A phenylalanine on a helix of the target, the UPF0102 protein QN062_02035, is the landmark of this site: side chains from three helices of the starting minibinder gather around its ring. Several arginines lie earlier in the same target helix, with a hydrophobic patch of strand alongside.

Target sequence: MNTQLAARTKNASNPLPDELLEPGLSPRSLGILGESYAEQWLTCRGWTILDRNWHTRYGELDIIATDTEGVIVFVEVKTRRNHRFGHPHEAVDFRKRRNLRRAGSQWLFDRTHCVTHNGVRFDVIGISVLGKTVYVNHVRSAF

Starting binder: MNVGKILSKKERDELIDILFDPHDDTYERVESFLKSSGVSDKKTKRITRKLMLTFVDMMKPLFQ

The predicted pose of the binder on its target:
């Protein structure tokens, strides 16, 4: 149903939360709603969500999922309004990259996570809200 | 691999410290740690191999 890396994605299997489109959302609320949208977007693509907002002293893992090939993917979600030219693509700085790997290792080793997997990957999903349209940019192996 | 069902929280944190402290004998350090934590020789070899493969995947994009 969804196209790969689709922009302007709206379809029956990925309903858009009314609140994400509301003007005047705080940055925090926009981020929370963007993460929810990204989760639904991944689920519509056949991914299985394993965990969300998993906190460690090294940072928070936004979404943890398995892709359709059984790879565990740690997903950083970046949500923005009013997409600007020259805005950095979905880069994650060096210190955050190292810290999220420590957090990912803690997740993998936690006694409540019984996971067989075919590898580990770190992705970024960018959610851009322009007017009443939501654009999704999924960058595989982004960091 | 599910070291979470085998190791305590403190032991899992120590394992992460071993993995993230670059050393040319990391494989042997992980094996020694698992054995000292009560993991059988057979499980130690299997778990260590899986951990090192997973860790290579995790570190590959860092480019340091």
């Amino acid at each position: 149903m969804n196209t790969q890396l689709a922009a302007r994605t709206k379809n029956a299997s990925n309903p858009l939360p009314d609140e994400l489109l509301e003007p005047g959302l705080s940055p925090r609320s926009l981020g929370i709603l963007g993460e929810s949208y990204a989760e639904q977007w991944l689920t519509c693509r056949g991914w299985t969500i394993l965990d969300r907002n998993w906190h460690t002293r090294y940072g928070e893992l936004d979404i943890i999922a398995t892709d359709t090939e059984g790879v565990i993917v740690f997903v950083e979600v970046k949500t923005r309004r009013n997409h600007r030219f020259g805005h950095p693509h979905e880069a994650v700085d060096f210190r955050k990259r190292r810290n999220l790997r420590r957090a990912g290792s803690q997740w993998l080793f936690d006694r409540t996570h019984c996971v067989t997997h075919n590898g580990v990957r770190f992705d970024v999903i960018g959610i851009s809200v322009l007017g009443k349209t939501v654009y999704v940019n999924h960058v595989r192996s982004a960091f | 691999m599910n070291v979470g069902k085998i190791l305590s929280k403190k032991e899992r944190d120590e394992l992460i410290d071993i993995l993230f402290d670059p050393h040319d004998d990391t494989y042997e350090r992980v094996e020694s740690f698992l054995k000292s934590s009560g993991v059988s020789d057979k499980k130690t070899k299997r778990i260590t191999r899986k951990l090192m493969l997973t860790f290579v995947d995790m570190m590959k994009p860092l480019f340091q």

That phenylalanine is the target's F109. Every structure and binding effect here is computed, not measured, and reflects how a predictive model judges the interface. Each trial modifies the best design so far, called the reference.

## Trial 1: F20Q, M58H

The binder's F20 lies against target R101 and R102, and its M58 against target V120 and F122. Changing both is predicted to impair binding, so the starting design stays. No reliable pose emerges. Losing hydrophobic contact is a plausible cause, but either change could be responsible.

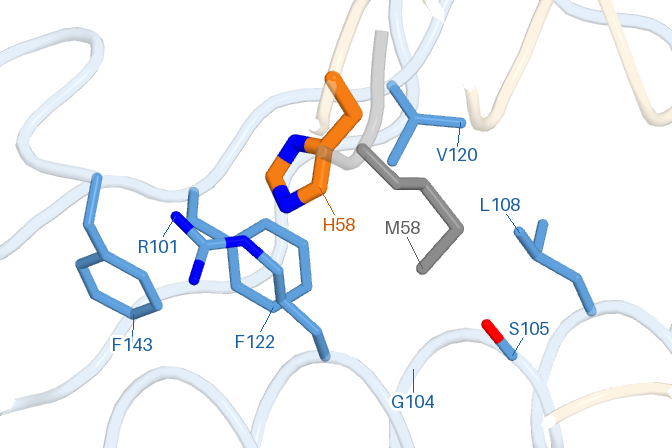
M58H near target R101, V120 and F122, with the old side chain gray, the new one orange and target residues blue. These views use one predicted model apiece and draw its polar contacts as dashes; only those that persist from model to model count as bonds in the text.

## Trial 2: D57E

The binder's D57, in helix 4, has no lasting target contact. With glutamate, predicted affinity increases, and this becomes the reference. E57 grazes target V120, and binder T54 now packs there too, suggesting that the helix sits better against the strand.

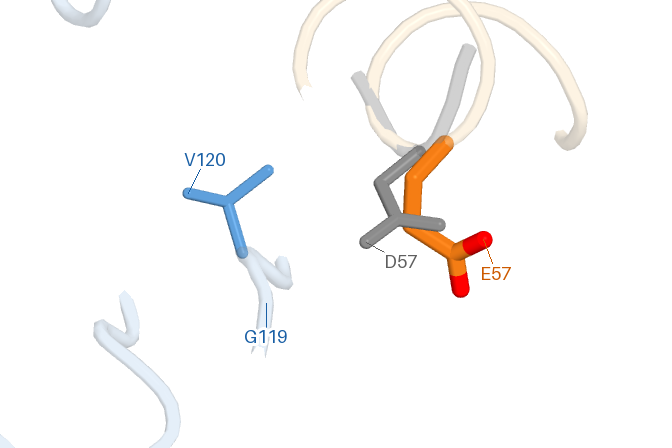
D57E beside target G119 and V120.

## Trial 3: L53F

One turn earlier, the binder's L53 also lacks a steady partner. Phenylalanine leaves predicted binding about the same and is not kept. The ring finds no stable contact either, which probably explains the indifference.

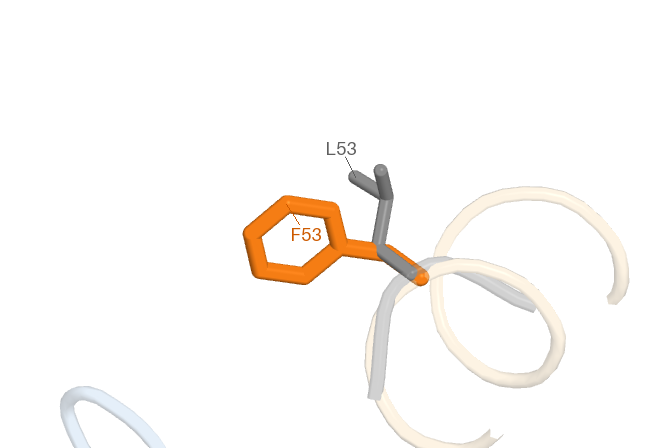
L53F, with no target residue near enough to draw.

## Trial 4: E57S, L62E, F63L

In the binder, E57 brushes target V120, L62 rests on target F94, R97, R98 and R101, and F63 has no steady contact. The combination outperforms the reference in silico, and all three changes carry forward.

S57 hydrogen-bonds to the V120 backbone, E62 forms a salt bridge with R101, and L63 remains unengaged. Binder M59 and P61 gain packing on target R101 and F143, respectively. An acid should suit this basic surface, though no single change can take the credit.

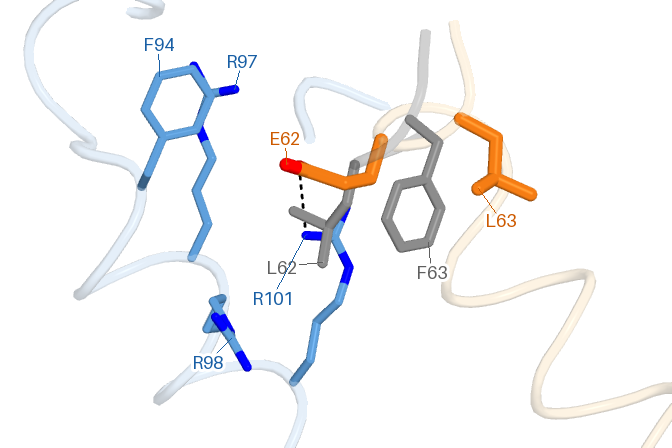
L62E and F63L with target F94, R97, R98 and R101.

## Trial 5: F20Y, P61E, E62L

The binder's F20 covers target R101 and R102, its P61 meets target F143, and its E62 pairs with R101. Predicted affinity decreases sharply, and the reference stands. The pose shifts: Y20 lies on target S105, E61 and L62 lose steady contact, and binder M59 leaves R101. Removing both the proline packing and the salt bridge may unseat the end of helix 4.

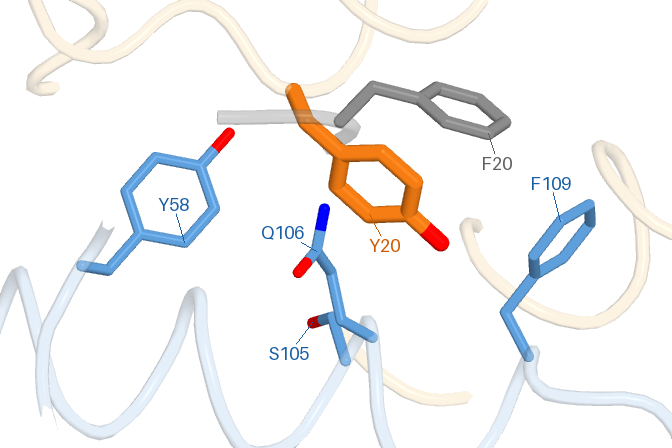
F20Y near target S105, Q106 and F109, with the old binder laid onto the new pose.

## Trial 6: R12Q, M58E

The binder's R12 packs against target F109 and hydrogen-bonds to its backbone, while binder M58 sits against target R101 and F122. This variant is far less likely to bind, by the model, and is dropped. Without a dependable pose, the cause is uncertain: a carboxylate may be costly in methionine's hydrophobic niche, and glutamine may fall short of F109.

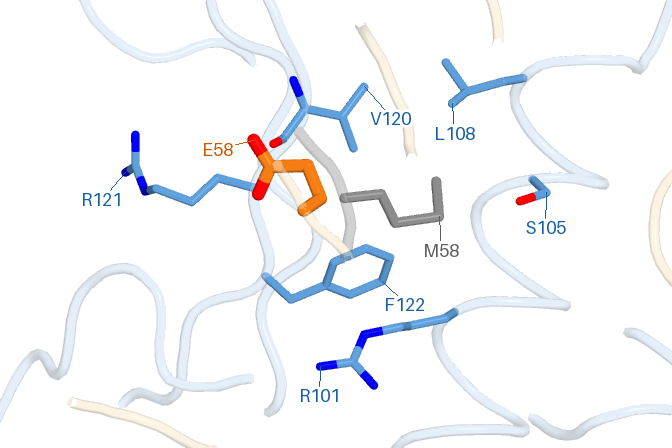
M58E among target R101, L108, V120 and F122.

## Trial 7: K5Q, F20Y

Binder K5 leans on target C114, and binder F20 on target R101 and R102. Predicted affinity is essentially unchanged, so neither change is retained. Y20 keeps its packing and adds hydrogen bonds to target S105 and the R101 backbone, while Q5 only skims target R111 and C114. The effects may cancel, or both may be small.

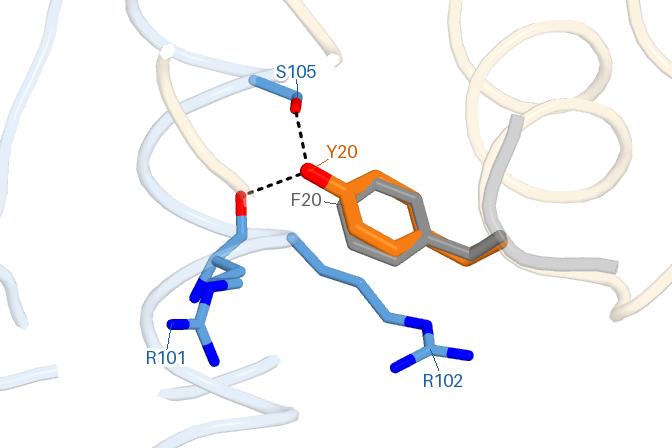
F20Y beside target R101, R102 and S105.

## Trial 8: K5E, D13E

Here the binder's K5, against target C114, changes along with its D13, which hydrogen-bonds to target Q106. The pair performs much like the reference in silico and is set aside. Both glutamates make only glancing contacts, suggesting that neither original interaction is essential.

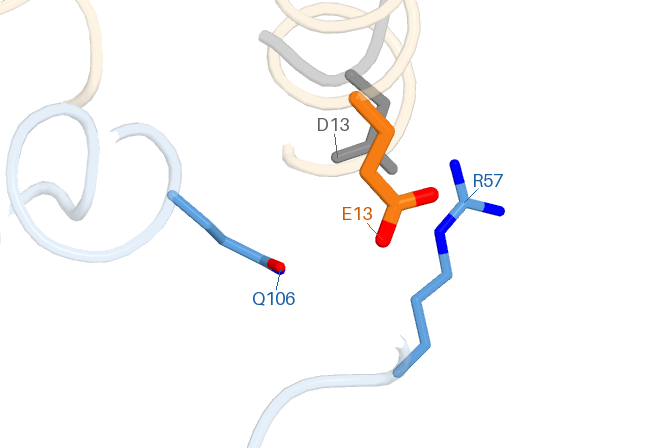
D13E near target R57 and Q106.

## Trial 9: R12W, F20L

Binder R12 holds target F109 through packing and a hydrogen bond, and binder F20 lies across target R101 and R102. Replacing them gives a far poorer predicted binder, which is discarded. The model cannot place it with confidence. Both variants lacking R12 fare badly, hinting that it matters, but each also alters another interface residue.

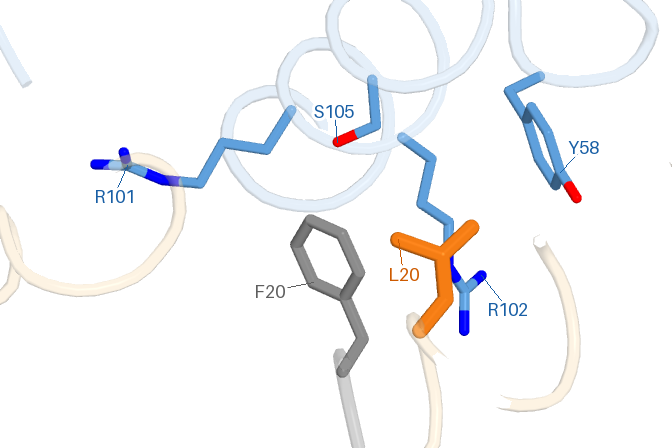
F20L with target Y58, R101, R102 and S105.

## Trial 10: L51V, L53F

The binder's L51 touches target F109, while its L53 remains unengaged. Together the changes are predicted to improve binding, and both enter the reference.

V51 hardly reaches F109, and binder K5 leaves target C114. However, F53 now lies along target H117, N118 and G119, and binder T54 hydrogen-bonds to H117. L53F alone made no difference in an earlier background, so the smaller valine, or the changes adopted since, may let the ring reach this loop.

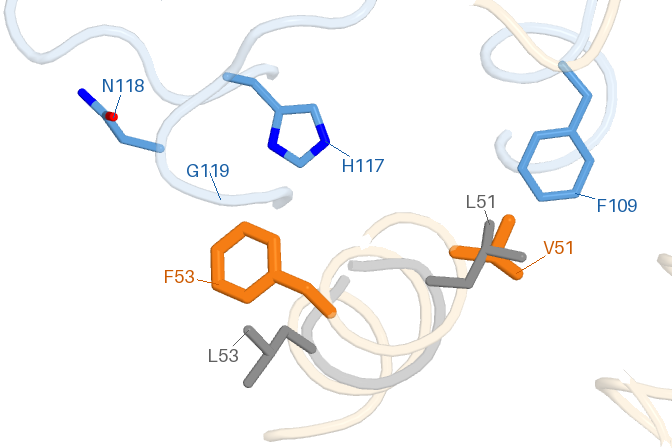
L53F and L51V with target F109, H117, N118 and G119.

## Trial 11: P61E

The binder's P61 rests against target F143. Glutamate underperforms in silico, so proline stays. E61 merely brushes target S141 and F143, and binder E62 loses a salt bridge that the reference makes with target R97. Proline's compact, nonpolar ring probably suits the aromatic partner better and may help position E62.

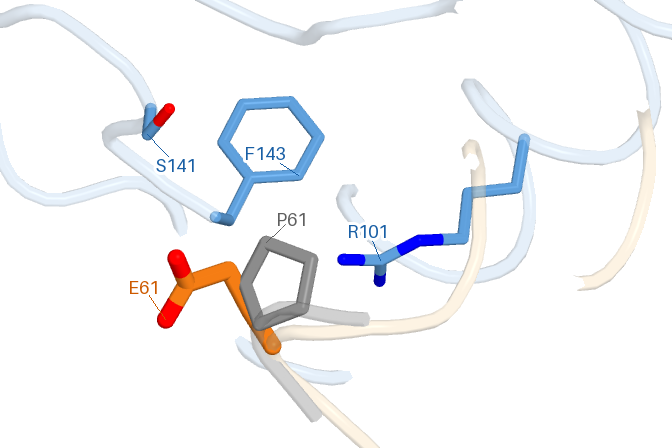
P61E near target R101, S141 and F143.

## Trial 12: V3L, L19F, V51A

All three binder residues border target F109, L19 closely and the valines lightly. Predicted affinity decreases greatly, and none of the changes is kept. L3 and F19 both contact F109, but A51 does not, and binder L15 loses its packing there, as binder G4 loses its backbone hydrogen bond. Redistributing bulk seems to distort the pocket around the ring.

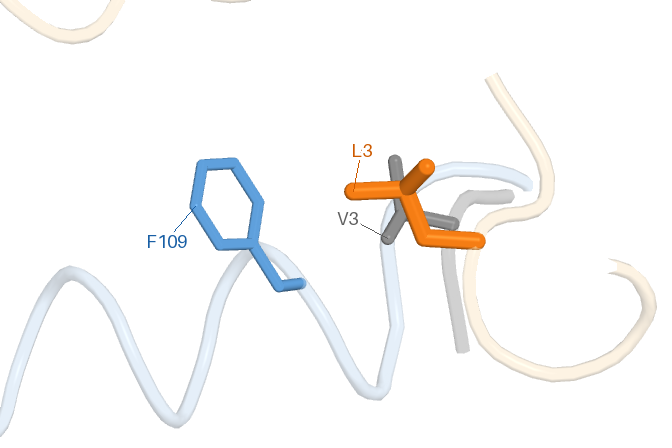
V3L beside target F109.

## Trial 13: D13E, S57D

Binder D13 hydrogen-bonds to target Q106, while binder S57 fits against target G119 and bonds to the V120 backbone. The result is a poorer predicted binder, leaving the reference in place.

D57 preserves the backbone bond, but binder F53 comes off the target loop. E13 touches only lightly, although helix 2 gains contacts with target R57 and Y58. Since D13E was tolerated alongside K5E, suspicion falls on the charged aspartate, without proof.

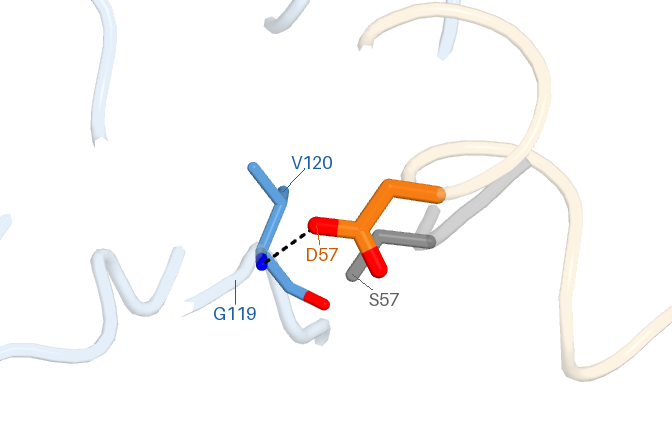
S57D next to target G119 and V120.

## Trial 14: I16L

The binder's I16 spans target R102, S105, Q106 and F109. Its isomer leucine is predicted to impair binding severely and is not adopted. L16 no longer reaches R102, binder D13 loses its bond to Q106, and binder E62 stops packing against target R101. The position of the side-chain branch apparently matters to how the binder seats.

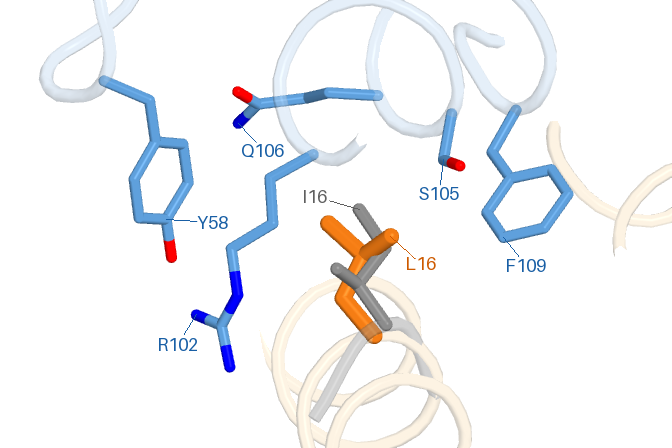
I16L among target R102, S105, Q106 and F109.

## Trial 15: N2L

The binder's N2 hydrogen-bonds to the target backbone at D110 and H113. With leucine the design is more likely to bind, by the model, and becomes the reference.

L2 itself has no steady contact. Instead, binder M1 makes backbone hydrogen bonds with target L108 and H113, and binder K5 regains target C114, while binder G4 loses its bond to target F109. The benefit looks indirect, arising from a rearranged N-terminus.

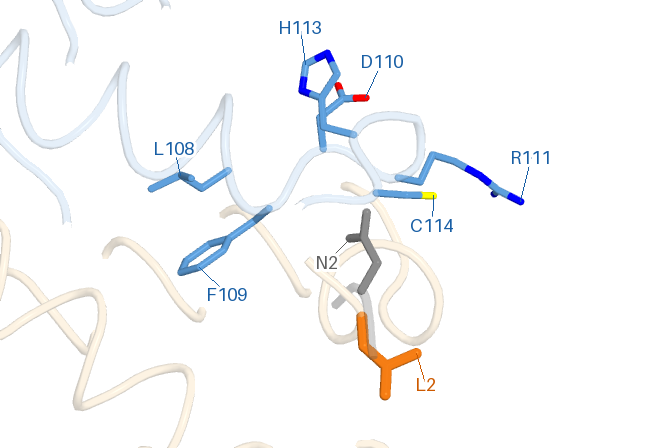
N2L near target L108, D110, H113 and C114.

## Trial 16: F20Y

The binder's F20, still against target R101 and R102, now changes alone. Predicted binding is about the same, and phenylalanine stays. Y20 hydrogen-bonds to target S105 and the R101 backbone, but binder D13 releases target Q106. The new bonds may only repay the cost of stripping water from the hydroxyl.

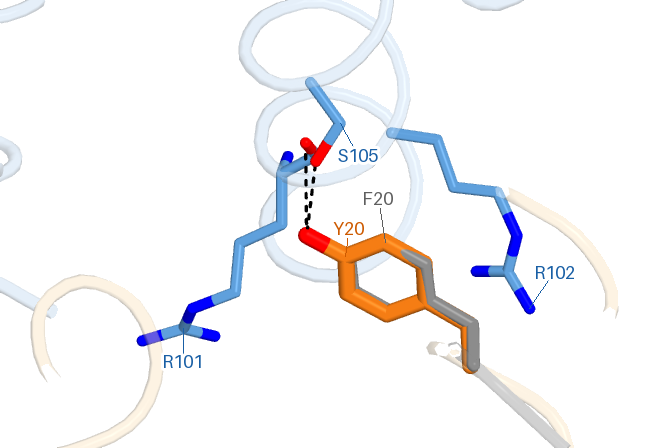
F20Y with target R101, R102 and S105.

## What the target wants

The best design comes from trial 15 and carries N2L, L51V, L53F, D57S, L62E and F63L relative to the start. It is a far better predicted binder, with a confidently modelled interface.

Final binder: MLVGKILSKKERDELIDILFDPHDDTYERVESFLKSSGVSDKKTKRITRKVMFTFVSMMKPELQ

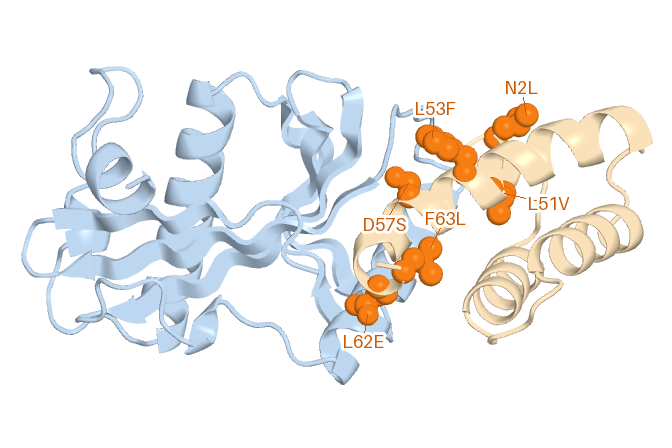
The final complex, with the target pale blue, the binder pale orange and side chains that differ from the start as orange spheres.

The predictions favor a closely fitted pocket around target F109, built from binder M1, V3, R12, L15, I16 and L19, with the N-terminal backbone bonded to the target nearby. Isoleucine at 16 is the clearest preference, whereas position 20 accepts phenylalanine or tyrosine.

Along binder helix 4, they favor an aromatic at 53 together with valine at 51, a small hydrogen-bonding residue at 57, methionine at 58, proline at 61, and an acid at 62 facing target R97 and R101. Most of these preferences rest on combined changes. The predictions argue against acids at 58 or 61, replacing R12, and reshuffling bulk around F109, where even a conservative change can be costly.